Editing a minibinder against an outer membrane protein

The target was an outer membrane protein, possibly a single domain of it, with the sequence: MKKLFTILTLFISITAFSQDPFLQKSNLEAKKEAIKLTDRYNRELALSGDQILLFQQKVEEFLIRRQEIEAAGFTGKLKLDQLYKNQQEETADMQDILTHQQLQVYKQVKPEIQPLEIVKEKAKKDD

The starting minibinder had the sequence: SDDLKFMLNQLLVYGKNAAKMVKRLAKGDKKIHKKVDKILKKIKKKVKKALKNGDNLEEVVEEVYDLVYELYELAEEQA

This is the structural model for those sequences.
């Protein structure tokens, strides 16, 4: 626990640096992906109409944070630490949107729906 | 405690996914497949024991996290 929280504390200052206007171009891609992810999660969570928009906006927010982590040039275990911290923070924020039962299902399905993508396989197969 | 048990279950899924990735990237390399199986077996045993006993969950989470990273490191080497 303390080591995991220490990791979280160390990286807060880096995210404040990411007010680069070139990242706004990627926000459209994050919004499109958030729509896809929300649809995929909804099959598991049965989100209400009010929850769908809030959930999608939260997913979009954390996709943008992931893009910032990837752009920051972290490598190795430090990159894994940042990506894992990001998904844990997203999960914590979902507590304000999801019911307790939905949150338990969300925690179960999240690693399959949004795996930690540290190593990117080449896109030759599918592009 | 319940949060730590959810973390262990999440790490188990990430470990299984990382193992599959290594095996895809190192197709036909029996040495790497055996190493992956050994690491994944350690992860499964540690998670199962910790979920049953409930003791030292924070320490087990850190240990399992490091093992999952070993799998990602192997995948990175094969890519």
């Amino acid at each position: 626990m303390k080591k995991l929280f220490t990791i979280l504390t160390l990286f807060i200052s880096i995210t404040a640096f990411s007010q680069d206007p070139f990242l706004q171009k990627s926000n459209l891609e994050a919004k499109k992906e958030a729509i896809k992810l929300t649809d995929r999660y909804n099959r598991e969570l049965a989100l209400s109409g009010d929850q769908i928009l809030l959930f999608q906006q939260k997913v979009e927010e954390f996709l943008i944070r992931r893009q910032e982590i990837e752009a920051a040039g972290f490598t190795g275990k430090l990159k894994l630490d940042q990506l894992y911290k990001n998904q844990q923070e997203e999960t914590a924020d979902m507590q304000d949107i999801l019911t307790h039962q939905q949150l338990q299902v969300y925690k179960q399905v999240k690693p399959e729906i949004q795996p930690l993508e540290i190593v990117k396989e080449k896109a030759k197969k599918d592009d | 405690s319940d949060d730590l048990k959810f973390m262990l279950n999440q790490l188990l899924v990430y470990g299984k996914n990382a193992a599959k990735m290594v095996k895809r990237l190192a197709k036909g390399d029996k040495k790497i497949h055996k190493k992956v199986d050994k690491i994944l077996k350690k992860i499964k045993k540690k998670v199962k024991k910790a979920l049953k006993n409930g003791d030292n969950l924070e320490e087990v989470v850190e240990e399992v996290y490091d093992l999952v990273y070993e799998l990602y490191e192997l995948a990175e080497e094969q890519a």

All structures and effects described here were computed, not measured in experiments.

Round 1 made the binder edits A18->F and Y72->F. Under these edits, predicted affinity for the target went up. In helix 1, A18 had made no lasting contact, whereas F18 lay against target L80, L116 and I118. In helix 3, F72 gave up the tyrosine's hydrogen bond and packing with target L116, kept L80 and I118, and added K79 and L83. Binder E76 also traded contact with target V119 for a salt bridge to K79. The two nonpolar rings probably covered this hydrophobic patch more fully, though neither could be credited alone. Both entered the parent sequence, the best design so far and the basis for further edits.

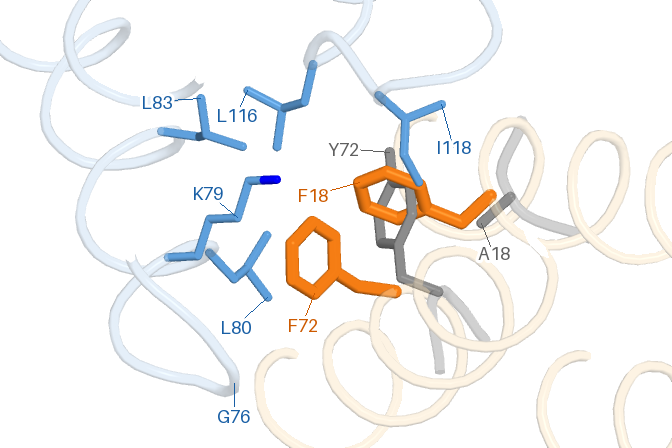
Y72->F and A18->F beside target L80, L83, L116 and I118, with old side chains gray, new ones orange and target residues blue. Dashes in these pictures mark polar contacts in a single prediction; the text goes by what most predictions agree on, which may be fewer bonds.

Round 2 tried Y14->H and A75->G. The pair was likely, relative to the parent sequence, very detrimental to binding. Binder Y14 had nestled among target Y84, P111, P115 and L116, while binder A75 only grazed I118. The variant could not be placed reliably on the target and was dropped. Histidine may have been too small and polar for this site, and glycine may have loosened helix 3.

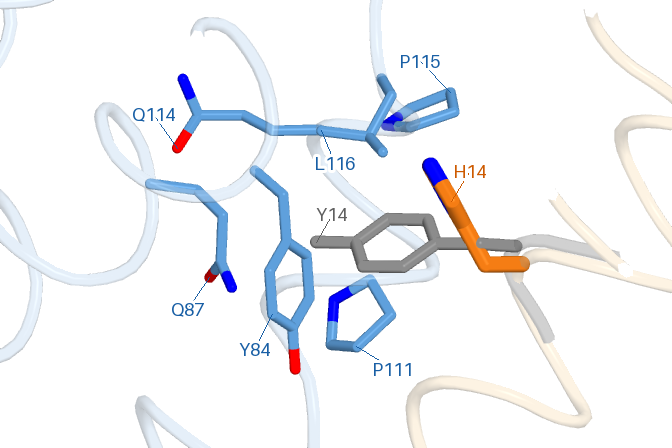
Y14->H, overlaid on the parent pose, with target Y84, P111, P115 and L116.

Round 3 combined Y14->W with Y65->K. For this variant, predicted affinity fell steeply, and the parent sequence stood. Binder Y65, in helix 3, had rested on target K77, L80 and Y84 and hydrogen-bonded to D81. No dependable binding mode emerged. Lysine could in principle pair with an aspartate, but it lacks a flat packing surface, and tryptophan may have been the wrong shape for position 14.

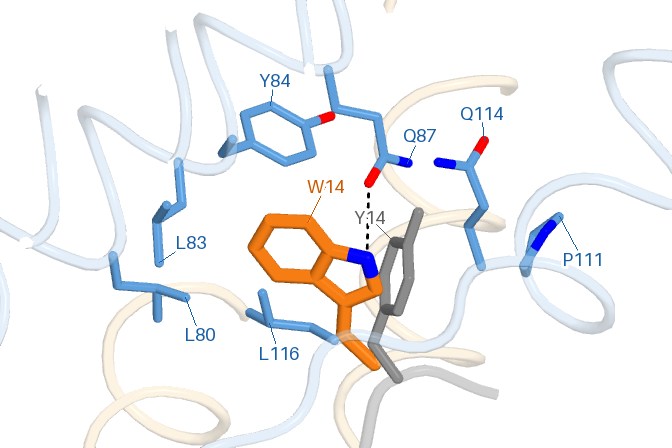
Y14->W with target L80, Y84, P111 and L116.

Round 4 brought M7->I and L11->M. These edits were predicted to hurt binding and were not kept. Binder M7 and L11 had both leaned on target Y84 from helix 1. Neither replacement held a stable contact, and the binder sat differently. Since all these side chains are hydrophobic, shape seemed to matter around that tyrosine.

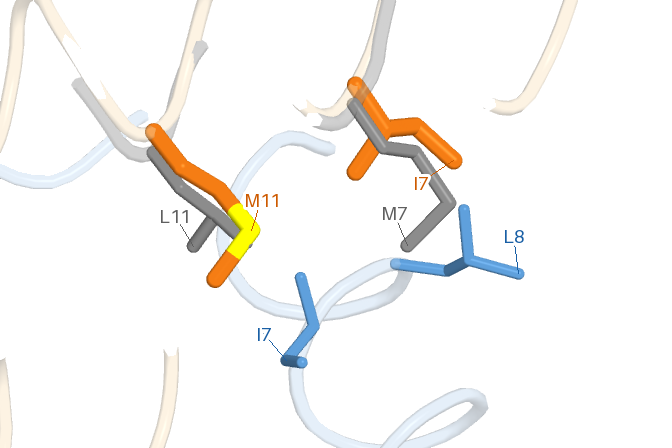
M7->I and L11->M with target I7 and L8, the old binder overlaid on the new pose.

Round 5 introduced D2->E and F6->W. Following these edits, the target was expected to be bound better than by the parent sequence. Binder position 2 had no regular partner before or after. Further along helix 1, F6 had met only target K107, whereas the larger W6 also reached Q88 and T91. Binder Q10 gained packing against target Y84 and a hydrogen bond to Q88, although binder F72 lost touch with L83. The broader ring was the more plausible cause, but it was not tested alone. Both edits were carried forward.

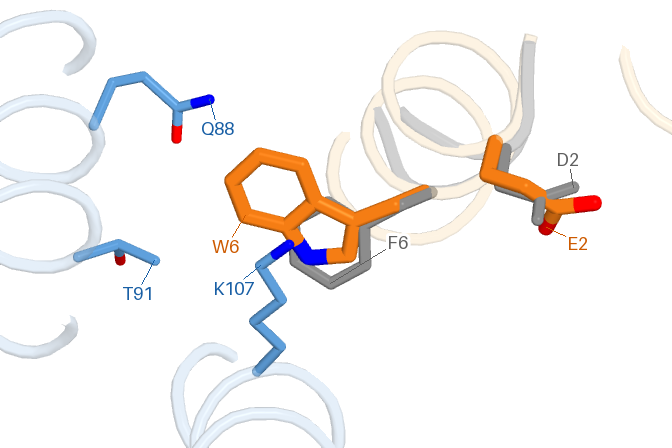
F6->W and D2->E with target Q88, T91 and K107, the old binder overlaid on the new pose.

In round 6, under N17->S and E59->M, modelled affinity went down, and the edits were set aside. Binder N17 in helix 1 had brushed target P111 and P115, and the shorter serine brushed only P115. Position 59 in helix 3 engaged the target in neither form. Such small contact changes did not explain the loss.

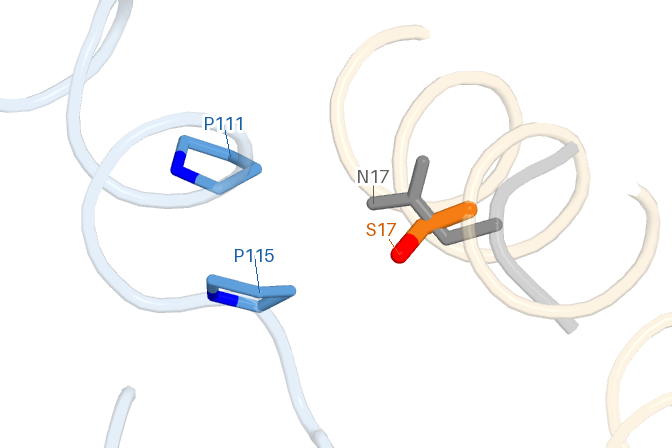
N17->S with target P111 and P115.

Round 7 paired L11->I with F18->Y. This was likely very detrimental to binding, so the parent sequence was retained. Binder position 11 lost its hold on target Y84, and in an altered pose the ring at 18 left target L80 and L116 for A46. Branching close to the backbone at 11, or a hydroxyl facing nonpolar residues at 18, could have disfavored the earlier arrangement.

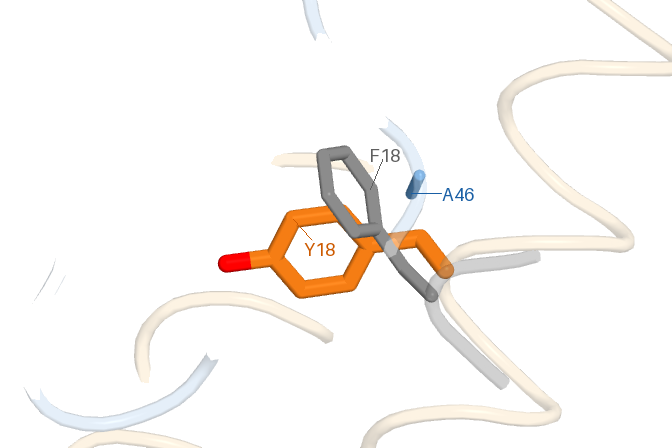
F18->Y with target A46, the old binder overlaid on the new pose.

For the E62->T and Y65->H variant of round 8, predicted affinity fell far below that of the parent sequence. It had no convincing placement and was discarded. Binder E62 had lacked a steady partner, which pointed tentatively to position 65. There, histidine may have been too short to cover target K77, L80 and Y84 while still reaching D81.

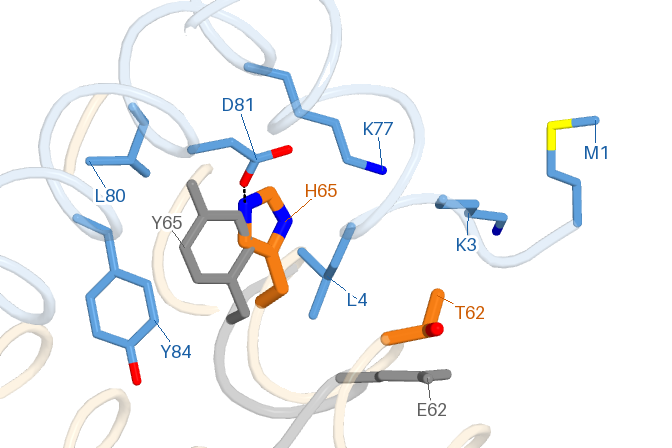
Y65->H and E62->T with target K77, L80, D81 and Y84.

Round 9 turned to E58->A and E59->Q. They left predicted binding about the same. Neither helix 3 position made a persistent target contact before or after, so these negative charges appeared dispensable. With nothing gained, the parent sequence stayed.

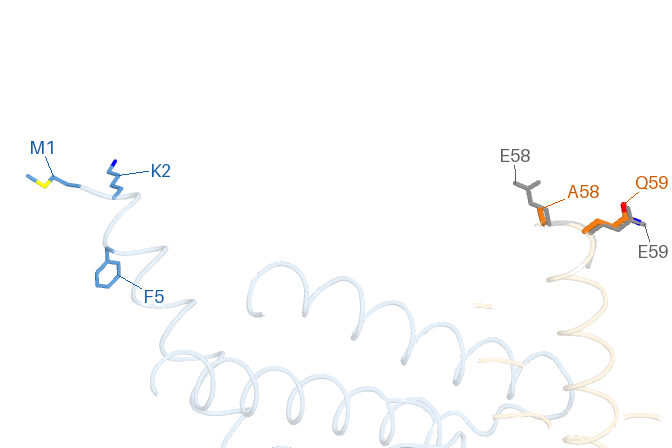
E58->A and E59->Q with target M1, K2 and F5.

In round 10, following L25->F and A50->G, the target was expected to be bound better than by the parent sequence. Binder L25 had made no consistent contact, but F25 lay against target I118 and K120. The longer, flat side chain probably extended helix 1's hydrophobic face along this target loop. Position 50 in helix 2 stayed out of the interface, and its share in the result was unknown. Both edits joined the parent sequence.

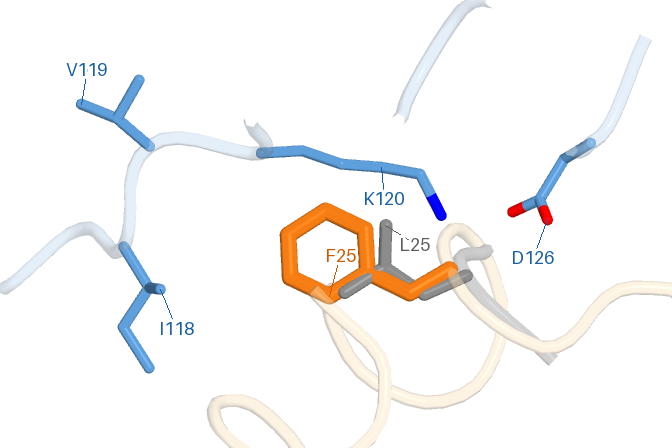
L25->F with target I118, V119 and K120.

Round 11 tested Y69->R and Q78->L. Under these edits, computed affinity dropped sharply, and neither was kept. In helix 3, binder Y69 had covered target G76, K77 and L80 and hydrogen-bonded to the K77 backbone, while binder Q78 only skimmed K120. The variant's position was uncertain. Losing the ring may have undone close packing, and arginine would have brought positive charge near a target lysine.

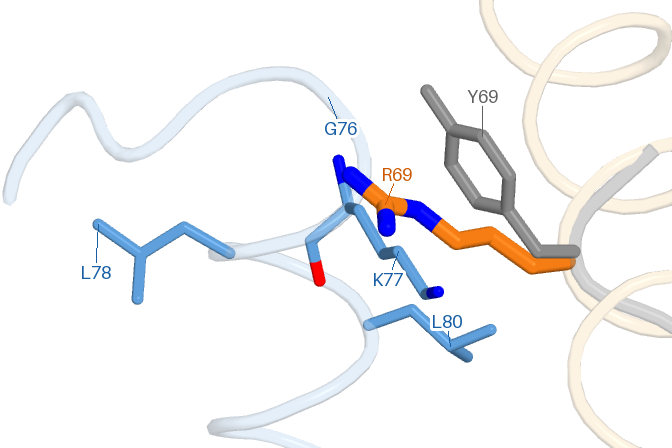
Y69->R, overlaid on the parent pose, with target G76, K77 and L80.

Round 12 made Y65->G and Y69->Q. Relative to the parent sequence, these were likely very harmful to binding, and they were rejected. No trustworthy complex was found. The two binder tyrosines, a helical turn apart, had both contacted target K77 and L80. Neither glycine nor flexible, polar glutamine seemed able to replace that aromatic surface.

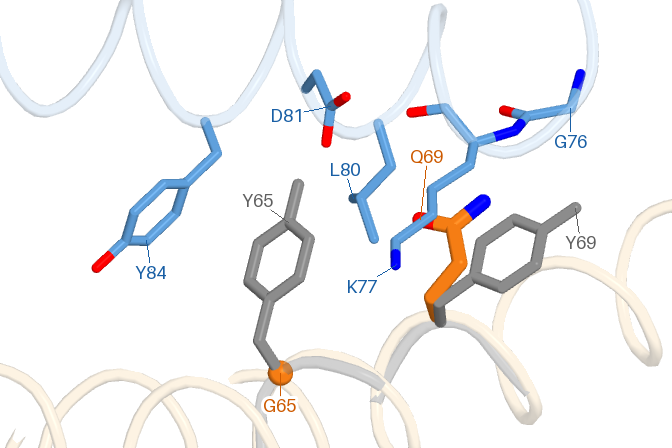
Y65->G and Y69->Q, overlaid on the parent pose, with target G76, K77, L80, D81 and Y84.

For the F25->D and Y65->F variant of round 13, predicted affinity fell greatly. The binder found no clear placement, and the parent sequence remained. Phenylalanine kept the ring at 65 but lacked a hydroxyl to offer target D81, while aspartate put a charge where a ring had met target I118. Either change could have been responsible.

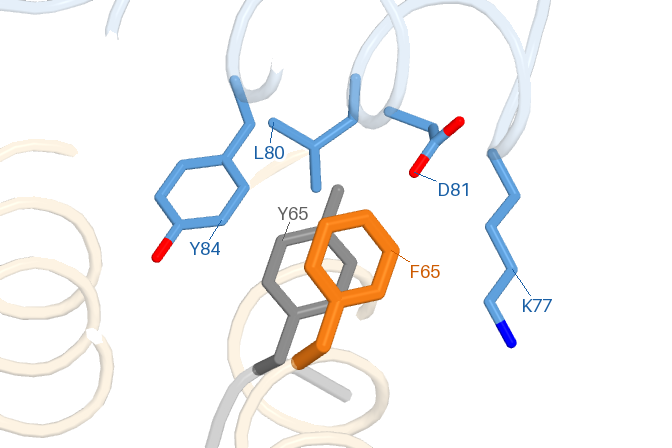
Y65->F with target K77, L80, D81 and Y84.

Round 14 concerned Q10->R and F18->W. They were predicted to hurt binding badly and were dropped. Binder Q10 had hydrogen-bonded to target Y84 and Q88 and rested against P111, while binder F18 sat on L80 and L116. Both replacements were larger and may have crowded the interface, though there was no reliable pose to confirm this.

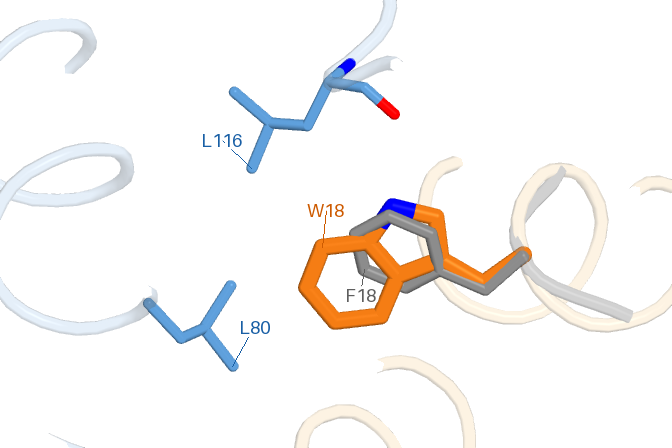
F18->W, overlaid on the parent pose, with target L80 and L116.

In round 15, following F18->L and A79->I, the target was expected to be bound far worse than by the parent sequence, which was retained. No well-defined complex resulted. Leucine removed the ring that met target L80 and L116, and isoleucine added bulk at the binder's tip, which had lightly touched target I118, V119 and K120. The starting design had adopted a pose with only alanine at 18, so lost packing seemed an incomplete explanation.

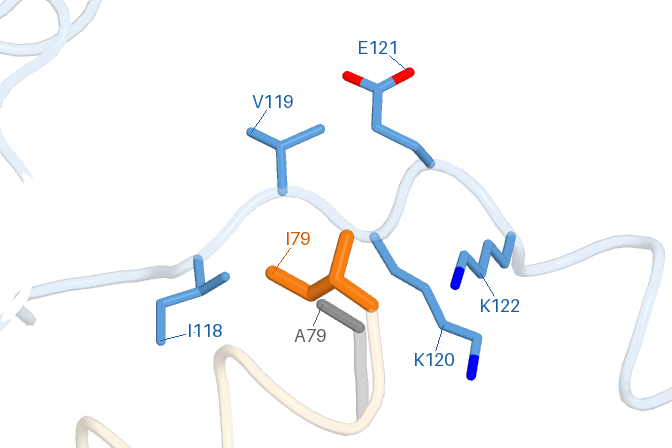
A79->I, overlaid on the parent pose, with target I118, V119 and K120.

In round 16, under M7->I and Y14->V, modelled affinity went down steeply. The variant lacked a credible pose and was not kept. Both original binder residues had touched target Y84, with the tyrosine also reaching P111 and L116. Valine was probably too short to span that site, and both replacements branch near the backbone, which tends to suit helices poorly.

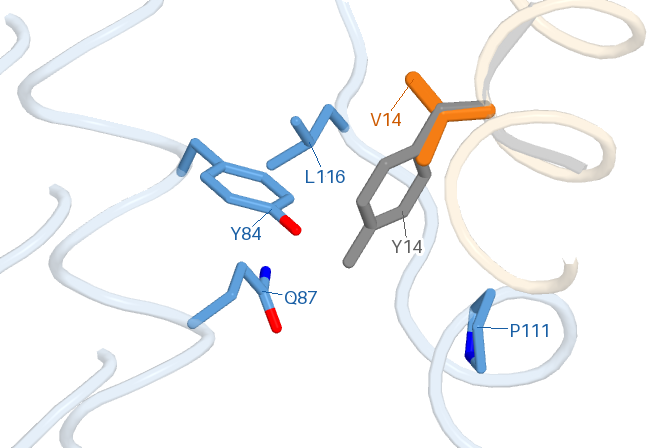
Y14->V, overlaid on the parent pose, with target Y84, P111 and L116.

Round 17 tried Y14->I and A75->F. The pair was likely very detrimental to binding and was set aside. Again the binder could not be positioned with confidence. Together with the histidine, tryptophan and valine variants, this suggested that position 14 needed tyrosine's particular shape, although a bulky ring at 75 might also have crowded target I118.

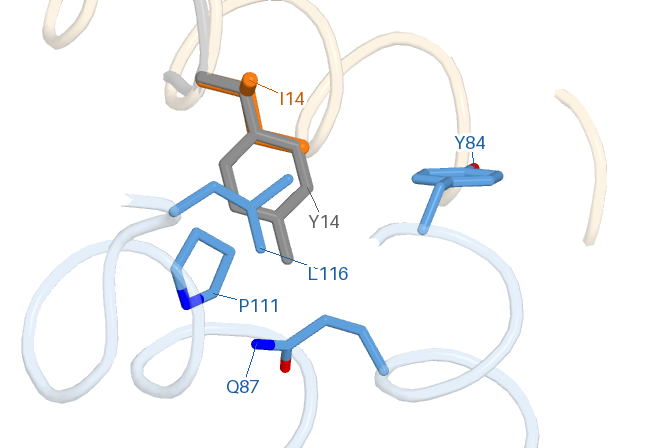
Y14->I, overlaid on the parent pose, with target Y84, P111 and L116.

For the F18->Y and A75->L variant of round 18, predicted affinity fell a long way, and the parent sequence stood. Binder Y18 kept target L116 but lost L80, and binder L75 lacked even alanine's faint contact with I118. Binder D3 lost a salt bridge to target K107, and binder M21 came away from target I118. Binder Q10 switched its hydrogen bond from target Q88 to Q87, and new contacts from binder Y14 to target P115 and binder N17 to the target P111 backbone did not compensate. The added hydroxyl or the larger residue at 75 may have shifted helix 1.

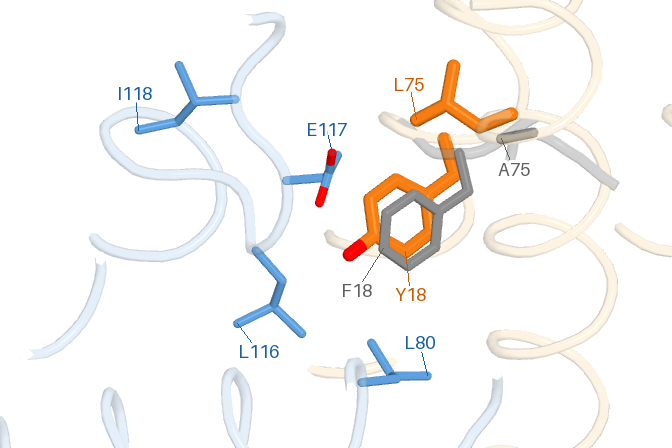
F18->Y and A75->L with target L80, L116, E117 and I118.

The best design came from round 10 and carried D2->E, F6->W, A18->F, L25->F, A50->G and Y72->F. It had a confidently modelled interface and was predicted to bind far better than the starting design.

Its sequence was: SEDLKWMLNQLLVYGKNFAKMVKRFAKGDKKIHKKVDKILKKIKKKVKKGLKNGDNLEEVVEEVYDLVYELFELAEEQA

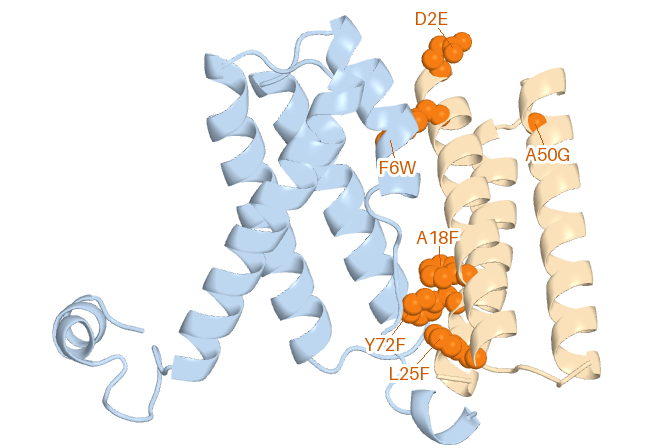
The final complex, with the target pale blue, the binder pale orange and side chains that differ from the start as orange spheres.

The predictions favored a binder presenting aromatic side chains from helices 1 and 3. Phenylalanines at 18, 25 and 72 together covered the hydrophobic surface around target L80, L116 and I118, and tryptophan at 6 reached target Q88, T91 and K107. Binder M7, Q10, L11 and Y14 surrounded target Y84. Tyrosines at 65 and 69 combined packing with hydrogen bonds to target D81 and the K77 backbone, while acidic binder residues D3, D66 and E76 paired with target K107, K77 and K79, respectively.

The predictions disfavored variants that replaced binder Y14, Y65 or Y69, exchanged F18 for leucine, tyrosine or tryptophan, reshaped M7 or L11, or put a charge at 10 or 25, although paired edits left each individual effect uncertain. They favored keeping those tyrosines and adding rings where a smaller side chain had left nearby target surface uncovered.